# Antibody Fv edits against a halobacterial DUF2249 domain-containing protein

Target, a DUF2249 domain-containing protein from Halobacteria: MNVQVMPATTIDLRETPPPERHSKIHDSFEALSSGETLRIINDHEPKPLFYEMQAEVEAFDAANYQCEQDGPQKFVADLPKQ

Starting Fv, numbered sequentially along each chain: VH: QVQLVQSGGGVVQPGRSLKLSCLASGYFFIFMKMNWVKQRPGRGLEWIGRIEWSSGKKHYNQDFKDRFTISRDKSKNTLYLQMNSLRPEDTAVYYCARLQKRYFKDWGQGTLVTVSS VL: DIQMTQSPSTLSASVGDRVTITCKASENINNHLSWYQQKPGKAPKLLIYGASTLQTGVPSRFSGSGSGTDFTLTISSLQPDDFATYYCGQGNESSSTFGQGTKVEVK

Predicted starting complex, target first:
């Protein structure tokens, strides 16, 4: 079990206009330093994002990805950068 | 798996311009890196450049930077290559290709451009 | 830029032959080398990535080896479907380059 750390950046996709979501996710993750985490808040677990990053992004620490439901329509996913 | 379908080729006179298209479908649109590759008849593969899909950040082979521009339209899932001031040596098949990490996993079918007077 | 040099440029072979193609990088690229197969009129197809890992669906007669600057593609027993041109390639954050190609043709 990985130790929970404060994310360097948090994006609430529920508050992000759909056309802006992909750029915001991309730019926020790319701006992280090694060892930092991007937190995504969404209305469902972002499995498609996880699978894309696992396949495409060398810097994504897929083994330490976490997602927990923190209420109705609230999923909190942590995307660590290695 | 990403599918890449190309269009926009043809025969053009020297000095003219041409815009090639590459329609992408499938997954992996947030971190996708799309590329153009040139292959002259009977010759090898030559990388032209790439664009990072979400940011629009571009990287070019210096040999092409002055006359060729890569762009994309996210709403149409389409990659473009704008080729200006065409010369006979630009006669080639042009491929679009998706870079997965460090290697080209998905390729379009190729588009022939012939520059001839 | 990193230059990729393949040898030989052309190779004549018969079905059943063991075929070896080499690729040299102008500087250390670790294992970040890929191999592609291209048949006339077709797009290139990824065979091997990470120097030695076969892409899904690639027959086990293909293998890759090497690291650093010297890399080898081997076809253990050439089949009729393997007559094609082969390219090595590498990429980093800002650029990609290919070898000049090796045409494997019928002896």
């Amino acid at each position: 079990m990985n130790v929970q750390v404060m994310p360097a950046t948090t994006i609430d996709l529920r508050e992000t206009p759909p056309p802006e979501r992909h750029s915001k996710i991309h730019d926020s993750f790319e701006a992280l330093s090694s060892g930092e985490t991007l937190r995504i808040i969404n209305d469902h677990e972002p499995k498609p994002l996880f699978y894309e990053m696992q396949a495409e992004v060398e810097a994504f620490d897929a083994a330490n990805y976490q997602c927990e439901q923190d209420g109705p329509q609230k999923f909190v996913a942590d995307l660590p950068k290695q | 798996q990403v599918q890449l379908v190309q269009s926009g080729g043809g025969v053009v006179q020297p000095g003219r311009s041409l815009k090639l298209s590459c329609l992408a479908s499938g997954y992996f649109f947030i971190f996708m890196k799309m590329n153009w590759v040139k292959q002259r008849p009977g010759r090898g593969l030559e990388w032209i450049g790439r664009i990072e899909w979400s940011s629009g950040k571009k990287h070019y082979n210096q040999d092409f930077k002055d006359r060729f521009t890569i762009s994309r339209d996210k709403s149409k899932n389409t990659l473009y290559l704008q080729m200006n001031s065409l010369r006979p040596e630009d006669t080639a098949v042009y491929y679009c290709a998706r870079l997965q990490k460090r290697y080209f996993k998905d390729w379009g079918q190729g588009t022939l451009v012939t520059v001839s007077s | 830029d990193i230059q990729m040099t393949q040898s030989p440029s052309t190779l004549s072979a018969s079905v059943g032959d063991r075929v070896t193609i080499t690729c040299k990088a102008s500087e250390n690229i670790n294992n970040h080398l890929s191999w592609y197969q291209q048949k006339p009129g077709k797009a290139p197809k990824l065979l091997i990535y990470g120097a030695s890992t076969l892409q899904t669906g690639v027959p086990s007669r293909f293998s890759g080896s090497g690291s650093g600057t010297d890399f080898t593609l081997t076809i253990s027993s050439l089949q009729p479907d393997d007559f094609a041109t082969y390219y090595c390639g590498q990429g980093n954050e800002s650029s990609s380059t290919f070898g000049q190609g090796t045409k494997v043709e019928v002896k």

All structures and changes in binding described here are computed predictions, not measurements.

## Heavy-chain F31V

Heavy-chain F31, in CDR-H1, lies against target H26, F29, M53 and V57 and forms a backbone hydrogen bond with target E52. Replacing it with valine is predicted to impair binding severely, and the complex can no longer be modelled reliably. Valine is probably too small to fill this largely hydrophobic patch. The starting design is kept.

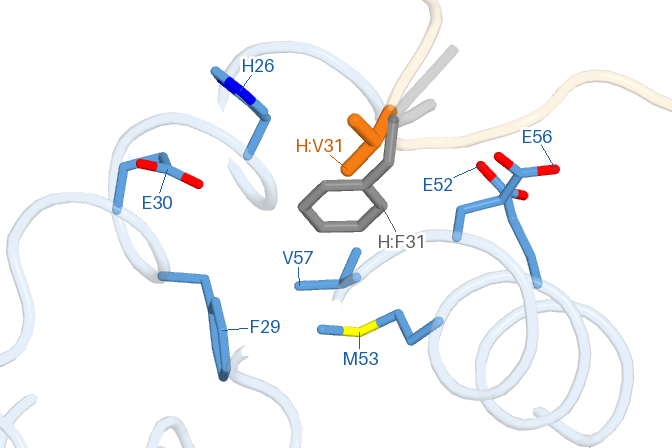
Heavy-chain F31V near target H26, F29, M53 and V57, with the old side chain gray, the new one orange and target residues blue. Only one of the repeated predictions is pictured each time, with dashes for its possible hydrogen bonds; the description keeps to bonds found in a majority of the models.

## Heavy-chain F31W + S55A

This candidate enlarges the ring at heavy-chain 31 and changes S55, a CDR-H2 residue that grazes target H26 and D27. The pair is predicted to be neutral and is not carried forward. W31 keeps the phenylalanine's contacts, reaches target I25 and hydrogen-bonds to target E30. A55 stays peripheral, and heavy-chain R102 loses its packing against target E58. The patch seems to accommodate a larger aromatic, though the added contacts bring no net gain here.

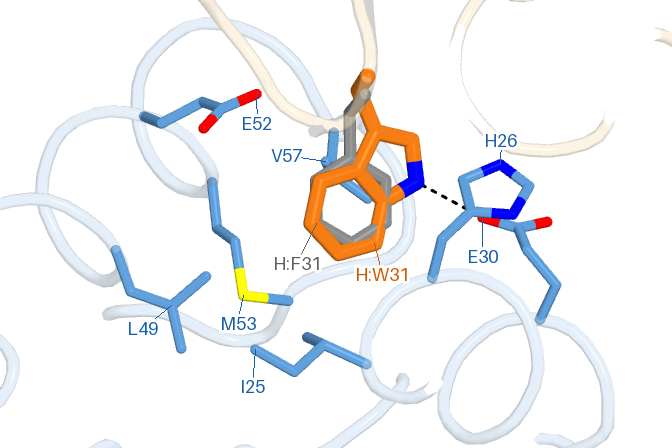
Heavy-chain F31W beside target I25, H26, E30, M53 and V57.

## Heavy-chain F28I + I30M + F31L

In CDR-H1, F28 skims target E52, I30 nestles against target H22, I25, H26 and E52, and F31 covers the hydrophobic patch. The candidate ranks far worse than the starting design and yields no trustworthy binding geometry. Loss of the ring at 31 is a plausible cause, given the valine result, but the other edits may contribute.

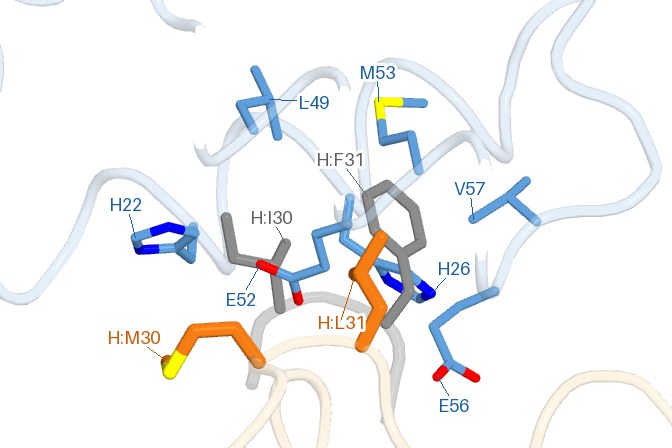
Heavy-chain F31L and I30M near target H22, H26, E52, M53 and V57.

## Heavy-chain F31W + E52W + S54Q

Tryptophan at 31 is now combined with CDR-H2 edits. Heavy-chain E52 only brushes target H26, while S54 rests on H26 and makes a backbone hydrogen bond with target S23. The combination is computed to be favorable and becomes the best design so far.

W31 again adds target I25 and E30, Q54 lies against target H22 and H26, and W52 finds no lasting partner. Heavy-chain Y27 and K101 gain hydrogen bonds to target E52 and E56, respectively, while the S23 bonds and the packing against E58 disappear. Since F31W was part of a neutral pair, the CDR-H2 edits probably matter, perhaps by removing a negative charge near an acidic target.

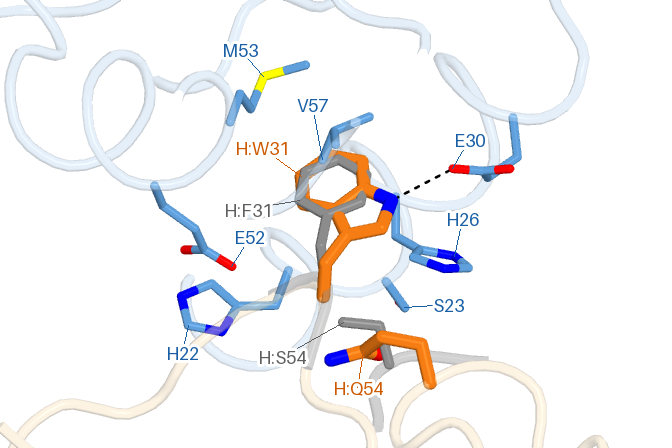
Heavy-chain F31W and S54Q with target H22, S23, H26, E30 and M53.

## Heavy-chain I30F + K33V + Q54D + R98Q

Heavy-chain I30 and Q54 both touch target H22 and H26. K33 is at the edge of target E56, with which R98, in CDR-H3, forms a salt bridge. Together these edits are predicted to be strongly deleterious, leaving no dependable model of the complex. Removing positive charges and adding a negative one probably suits this acidic surface poorly, and phenylalanine may crowd position 30.

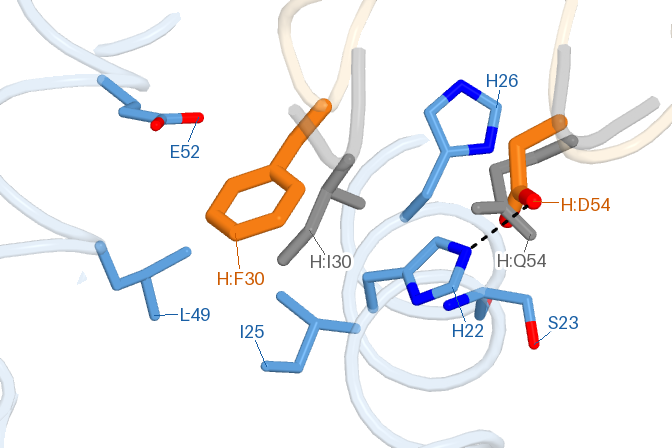
Heavy-chain I30F and Q54D near target H22, S23, I25, H26 and E52.

## Heavy-chain F28T + Q54H + light-chain N31K

Heavy-chain F28 now grazes target H22, Q54 contacts target H22 and H26, and light-chain N31, in CDR-L1, has no persistent contact. This candidate ranks worse than the best design so far.

H54 lies against target S23 and H26 and hydrogen-bonds to D27, while T28 and light-chain K31 do not engage. Heavy-chain Q100 and K101 gain contacts, but I30 loses target I25 and its backbone bond to target E52, and W31 loses its bond to E30. The looser CDR-H1 fit may outweigh the gains.

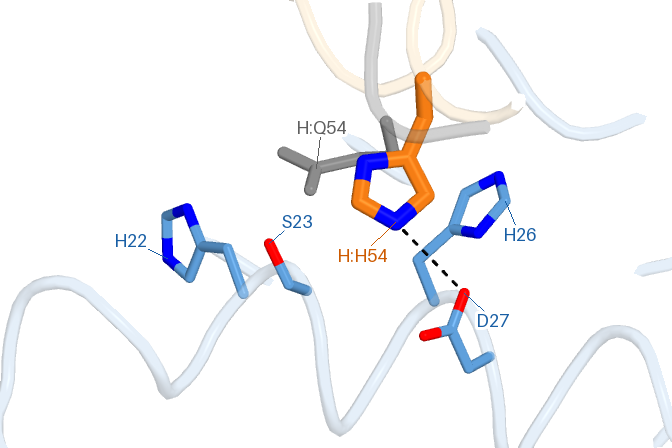
Heavy-chain Q54H with target H22, S23, H26 and D27.

## Heavy-chain S55N

In the best design so far, heavy-chain S55 makes no consistent contact with the target. Asparagine here is predicted to improve binding and is carried forward.

N55 only skims target H26 and D27. Elsewhere, heavy-chain Q100 regains a hydrogen bond to the target A55 backbone, and K101 and R102 settle against E58. The Y27 and K101 hydrogen bonds are lost, as is the I30 contact with target I25. The gain belongs to this edit, but its own contacts do not explain it; a small shift in docking might.

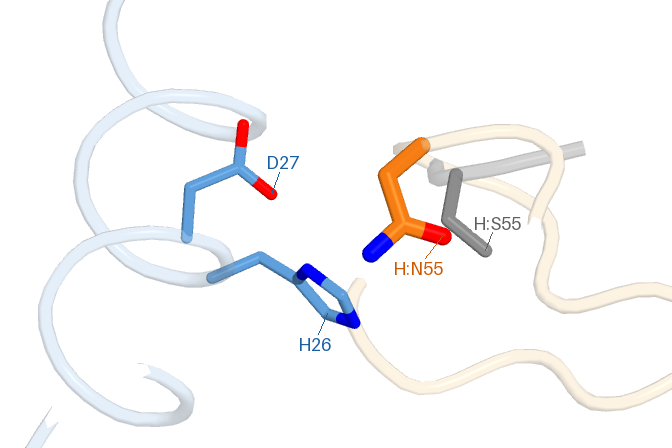
Heavy-chain S55N beside target H26 and D27.

## Heavy-chain Y27R + I30V

Heavy-chain Y27 lightly touches target P48 and E52. I30 contacts target H22, H26 and E52, with a backbone hydrogen bond to the last. The pair is computed to be highly unfavorable.

R27 finds no partner, and V30 keeps only H22 and H26. Neighboring W31 gains target E56 but loses I25 and its bonds to target E30 and E52. Either edit could be unseating the loop, and added positive charge evidently does not guarantee a gain.

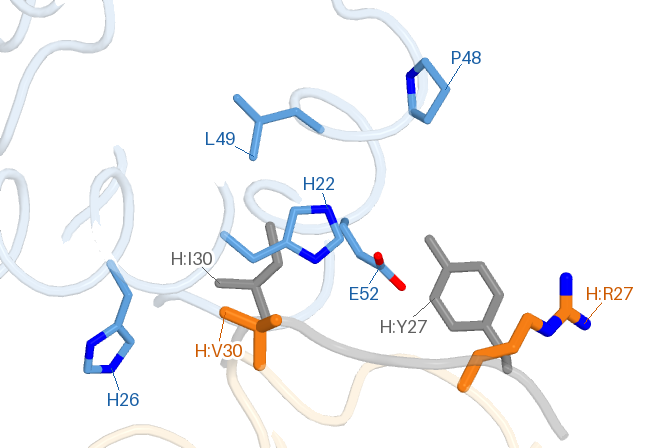
Heavy-chain I30V and Y27R near target H22, H26, P48 and E52.

## Heavy-chain M32L + Q100R

Heavy-chain M32 has no stable target contact, whereas Q100 rests on target E56 and hydrogen-bonds to the A55 backbone. The candidate ranks better and becomes the best design so far. R100 gives up that hydrogen bond but forms a salt bridge with E56, alongside R98. Charge pairing is the likelier explanation, although L32, still out of contact, could act indirectly.

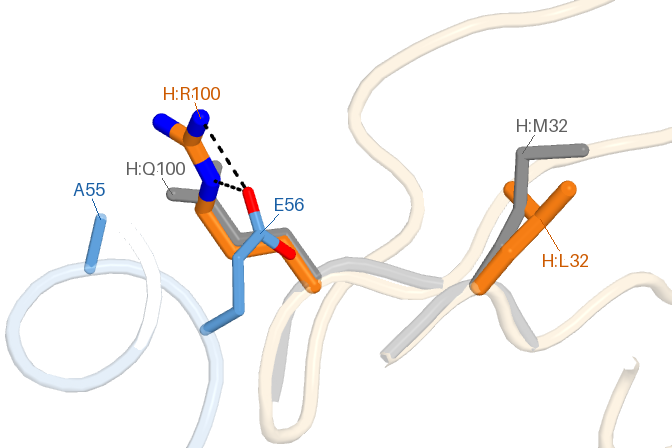
Heavy-chain Q100R and M32L with target A55 and E56.

## Heavy-chain N55S + R100Q

These edits restore the starting residues at heavy-chain N55, on the fringe of target H26 and D27, and R100, paired with target E56. Predicted binding is greatly impaired. Q100 still touches E56 without the salt bridge, S55 grazes only H26, and heavy-chain K101 and R102 lose their packing against E58. Because L32 is retained, it appears unable to sustain the earlier gains alone.

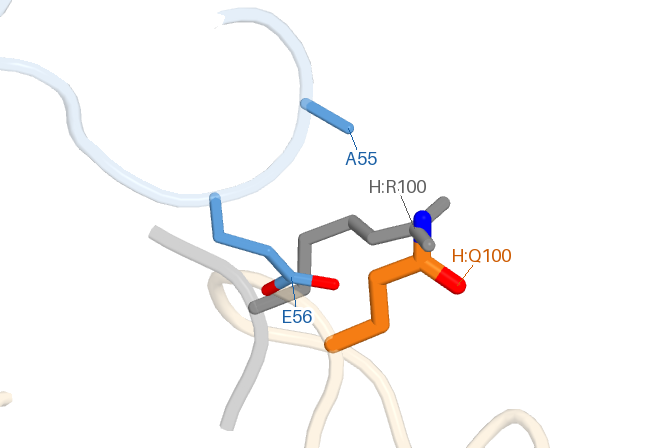
Heavy-chain R100Q beside target A55 and E56.

## Heavy-chain F29L

Heavy-chain F29, in CDR-H1, lies across target E52 and E56. Leucine is predicted to be neutral, so the best design so far stands. L29 touches the same glutamates, suggesting that this position can use nonpolar bulk without a ring.

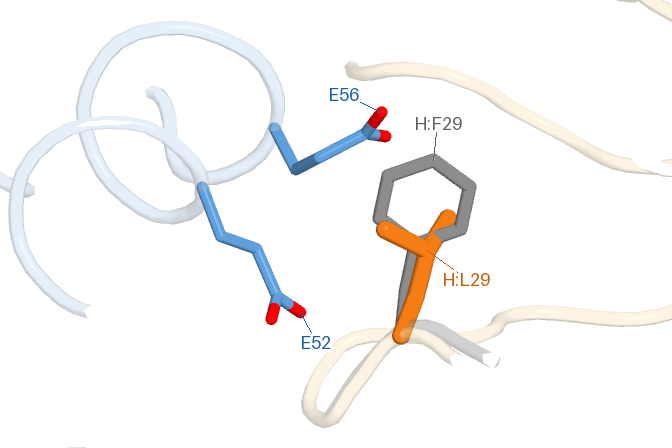
Heavy-chain F29L with target E52 and E56.

## Heavy-chain F28Y + F29L + R102S + light-chain E93P

Heavy-chain F28 is currently out of steady contact, F29 touches target E52 and E56, and R102 forms a salt bridge with target E58. Light-chain E93, in CDR-L3, sits near the like-charged target E30. The set is predicted to be beneficial, and all its edits are carried forward.

Y28 brushes target E52, L29 keeps its contacts, S102 only grazes E58, and light-chain P93 does not engage. Heavy-chain K33 gains a hydrogen bond to the target E56 backbone, W52 meets target E30, and R100 reaches target A55. Relief of repulsion at E30 is a plausible reason, though untested alone. The R102 salt bridge seems dispensable in this setting.

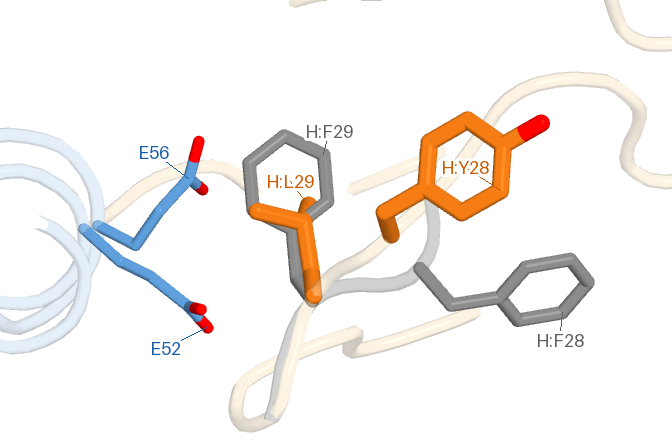
Heavy-chain F29L and F28Y near target E52 and E56.

## Heavy-chain L29V + R98N

Both residues contact target E56: heavy-chain L29 by packing, which extends to target E52, and R98 through its salt bridge. The pair is computed to be very unfavorable, and the Fv cannot be placed with confidence. Asparagine lacks arginine's charge and reach, which may explain the loss, but valine could also be too short at 29.

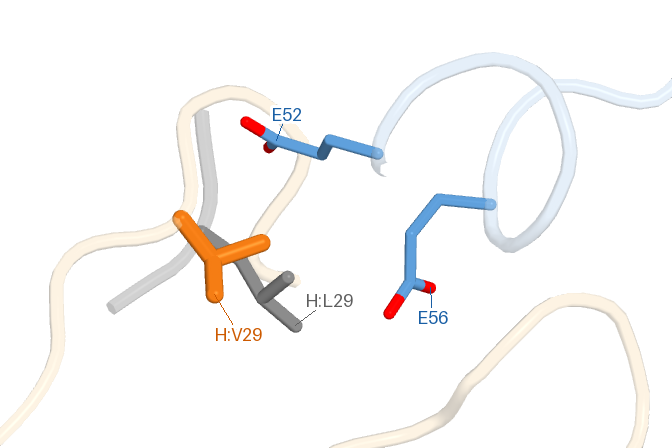
Heavy-chain L29V beside target E52 and E56.

## Heavy-chain R100H + K101R

Heavy-chain R100 lies on target A55 and E56 and is ion-paired with the latter. K101 runs along target A55 through E58, hydrogen-bonding to the target Q54 backbone and, through its own backbone, to that of E56. This candidate ranks much worse.

H100 offers E56 a hydrogen bond in place of the salt bridge. R101 bonds to the target Q54 and A55 backbones and pairs with E58, but loses its packing along E56 to E58 and the backbone link. Heavy-chain L29, K33 and W52 also lose contacts. A new ion pair at E58 apparently cannot replace a close fit around E56.

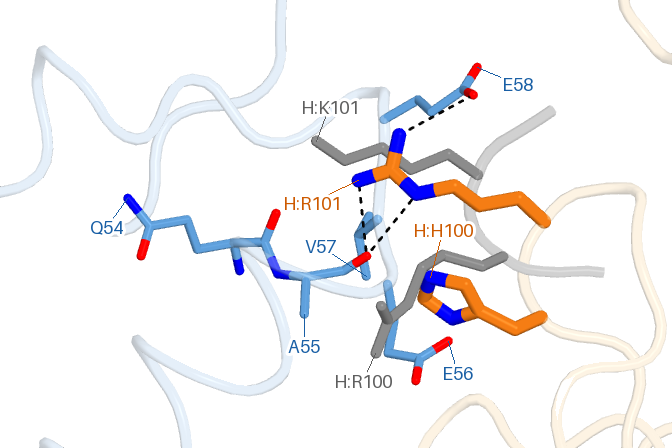
Heavy-chain K101R and R100H along target Q54 to E58.

## Heavy-chain Y28L + R98Y + R100G + K101V

Heavy-chain Y28 touches target E52 only lightly, while R98, R100 and K101 surround target E56. The edits are predicted to be severely deleterious, and no credible docking emerges. Stripping CDR-H3 of these positive charges and their long side chains probably removes its hold on the acidic end of the target helix.

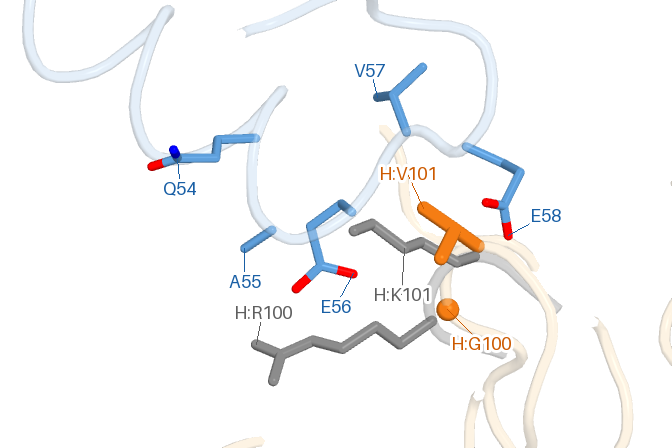
Heavy-chain K101V and R100G, laid onto the earlier design's pose, with target Q54 to E58.

## Heavy-chain Y28N + Q54A + N55H

Heavy-chain Y28 skims target E52, Q54 lies against target H22, S23 and H26, and N55 borders target H26 and D27. The combination is predicted to impair binding and is not kept. N28 remains marginal, H55 settles against H26, and A54 retains only H26. Reduced coverage of this helix may be responsible, although no edit is isolated.

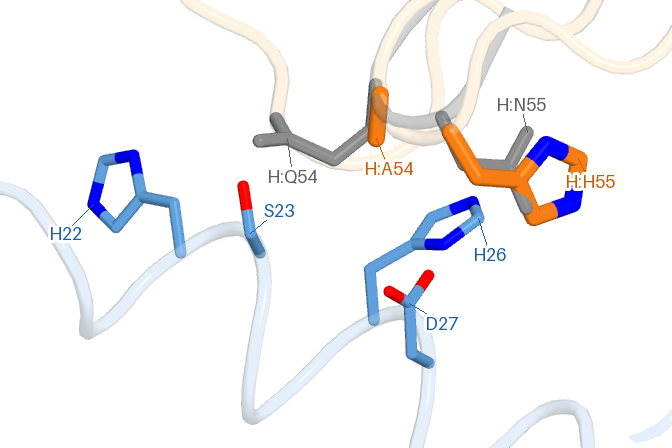
Heavy-chain Q54A and N55H with target H22, S23, H26 and D27.

## The final design and the target's preferences

The best design overall carries heavy-chain F28Y + F29L + F31W + M32L + E52W + S54Q + S55N + Q100R + R102S and light-chain E93P. It ranks far better than the start, and its interface is modelled with confidence.

Final sequence: VH: QVQLVQSGGGVVQPGRSLKLSCLASGYYLIWLKMNWVKQRPGRGLEWIGRIWWQNGKKHYNQDFKDRFTISRDKSKNTLYLQMNSLRPEDTAVYYCARLRKSYFKDWGQGTLVTVSS VL: DIQMTQSPSTLSASVGDRVTITCKASENINNHLSWYQQKPGKAPKLLIYGASTLQTGVPSRFSGSGSGTDFTLTISSLQPDDFATYYCGQGNPSSSTFGQGTKVEVK

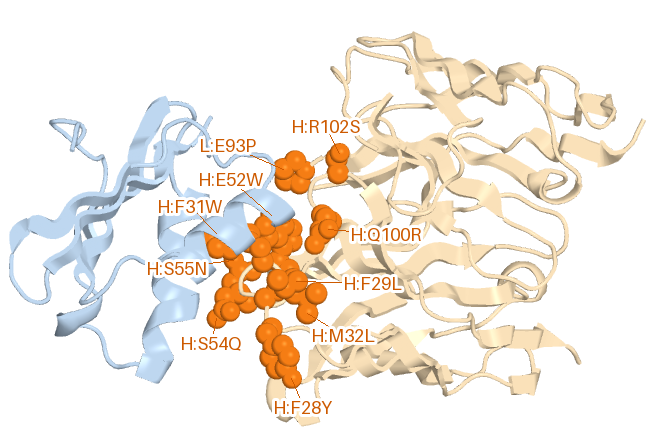
The whole final complex, with the target pale blue, the binder pale orange and side chains that differ from the start shown as orange spheres.

The predictions favor a large aromatic at heavy-chain 31, against target I25, H26, F29, M53 and V57. Phenylalanine and tryptophan both serve, and tryptophan can also hydrogen-bond to E30. Beside it, they favor isoleucine at 30, leucine or phenylalanine at 29, and backbone hydrogen bonds from 30 and 31 to target E52. In CDR-H2, the preferred residues are the neutral amides Q54 and N55 near target H22 to D27, with W52 against target E30.

Around target E56, the predictions favor long, positively charged side chains: heavy-chain R98 and R100 for salt bridges, and K33 and K101 for hydrogen bonds to the backbone. A salt bridge to E58, which light-chain H32 also touches, appears optional.

The predictions argue against a small aliphatic residue at heavy-chain 31. More tentatively, since these changes came with others, they argue against replacing I30, R98, R100 or K101 and against placing acidic residues near the target's carboxylates.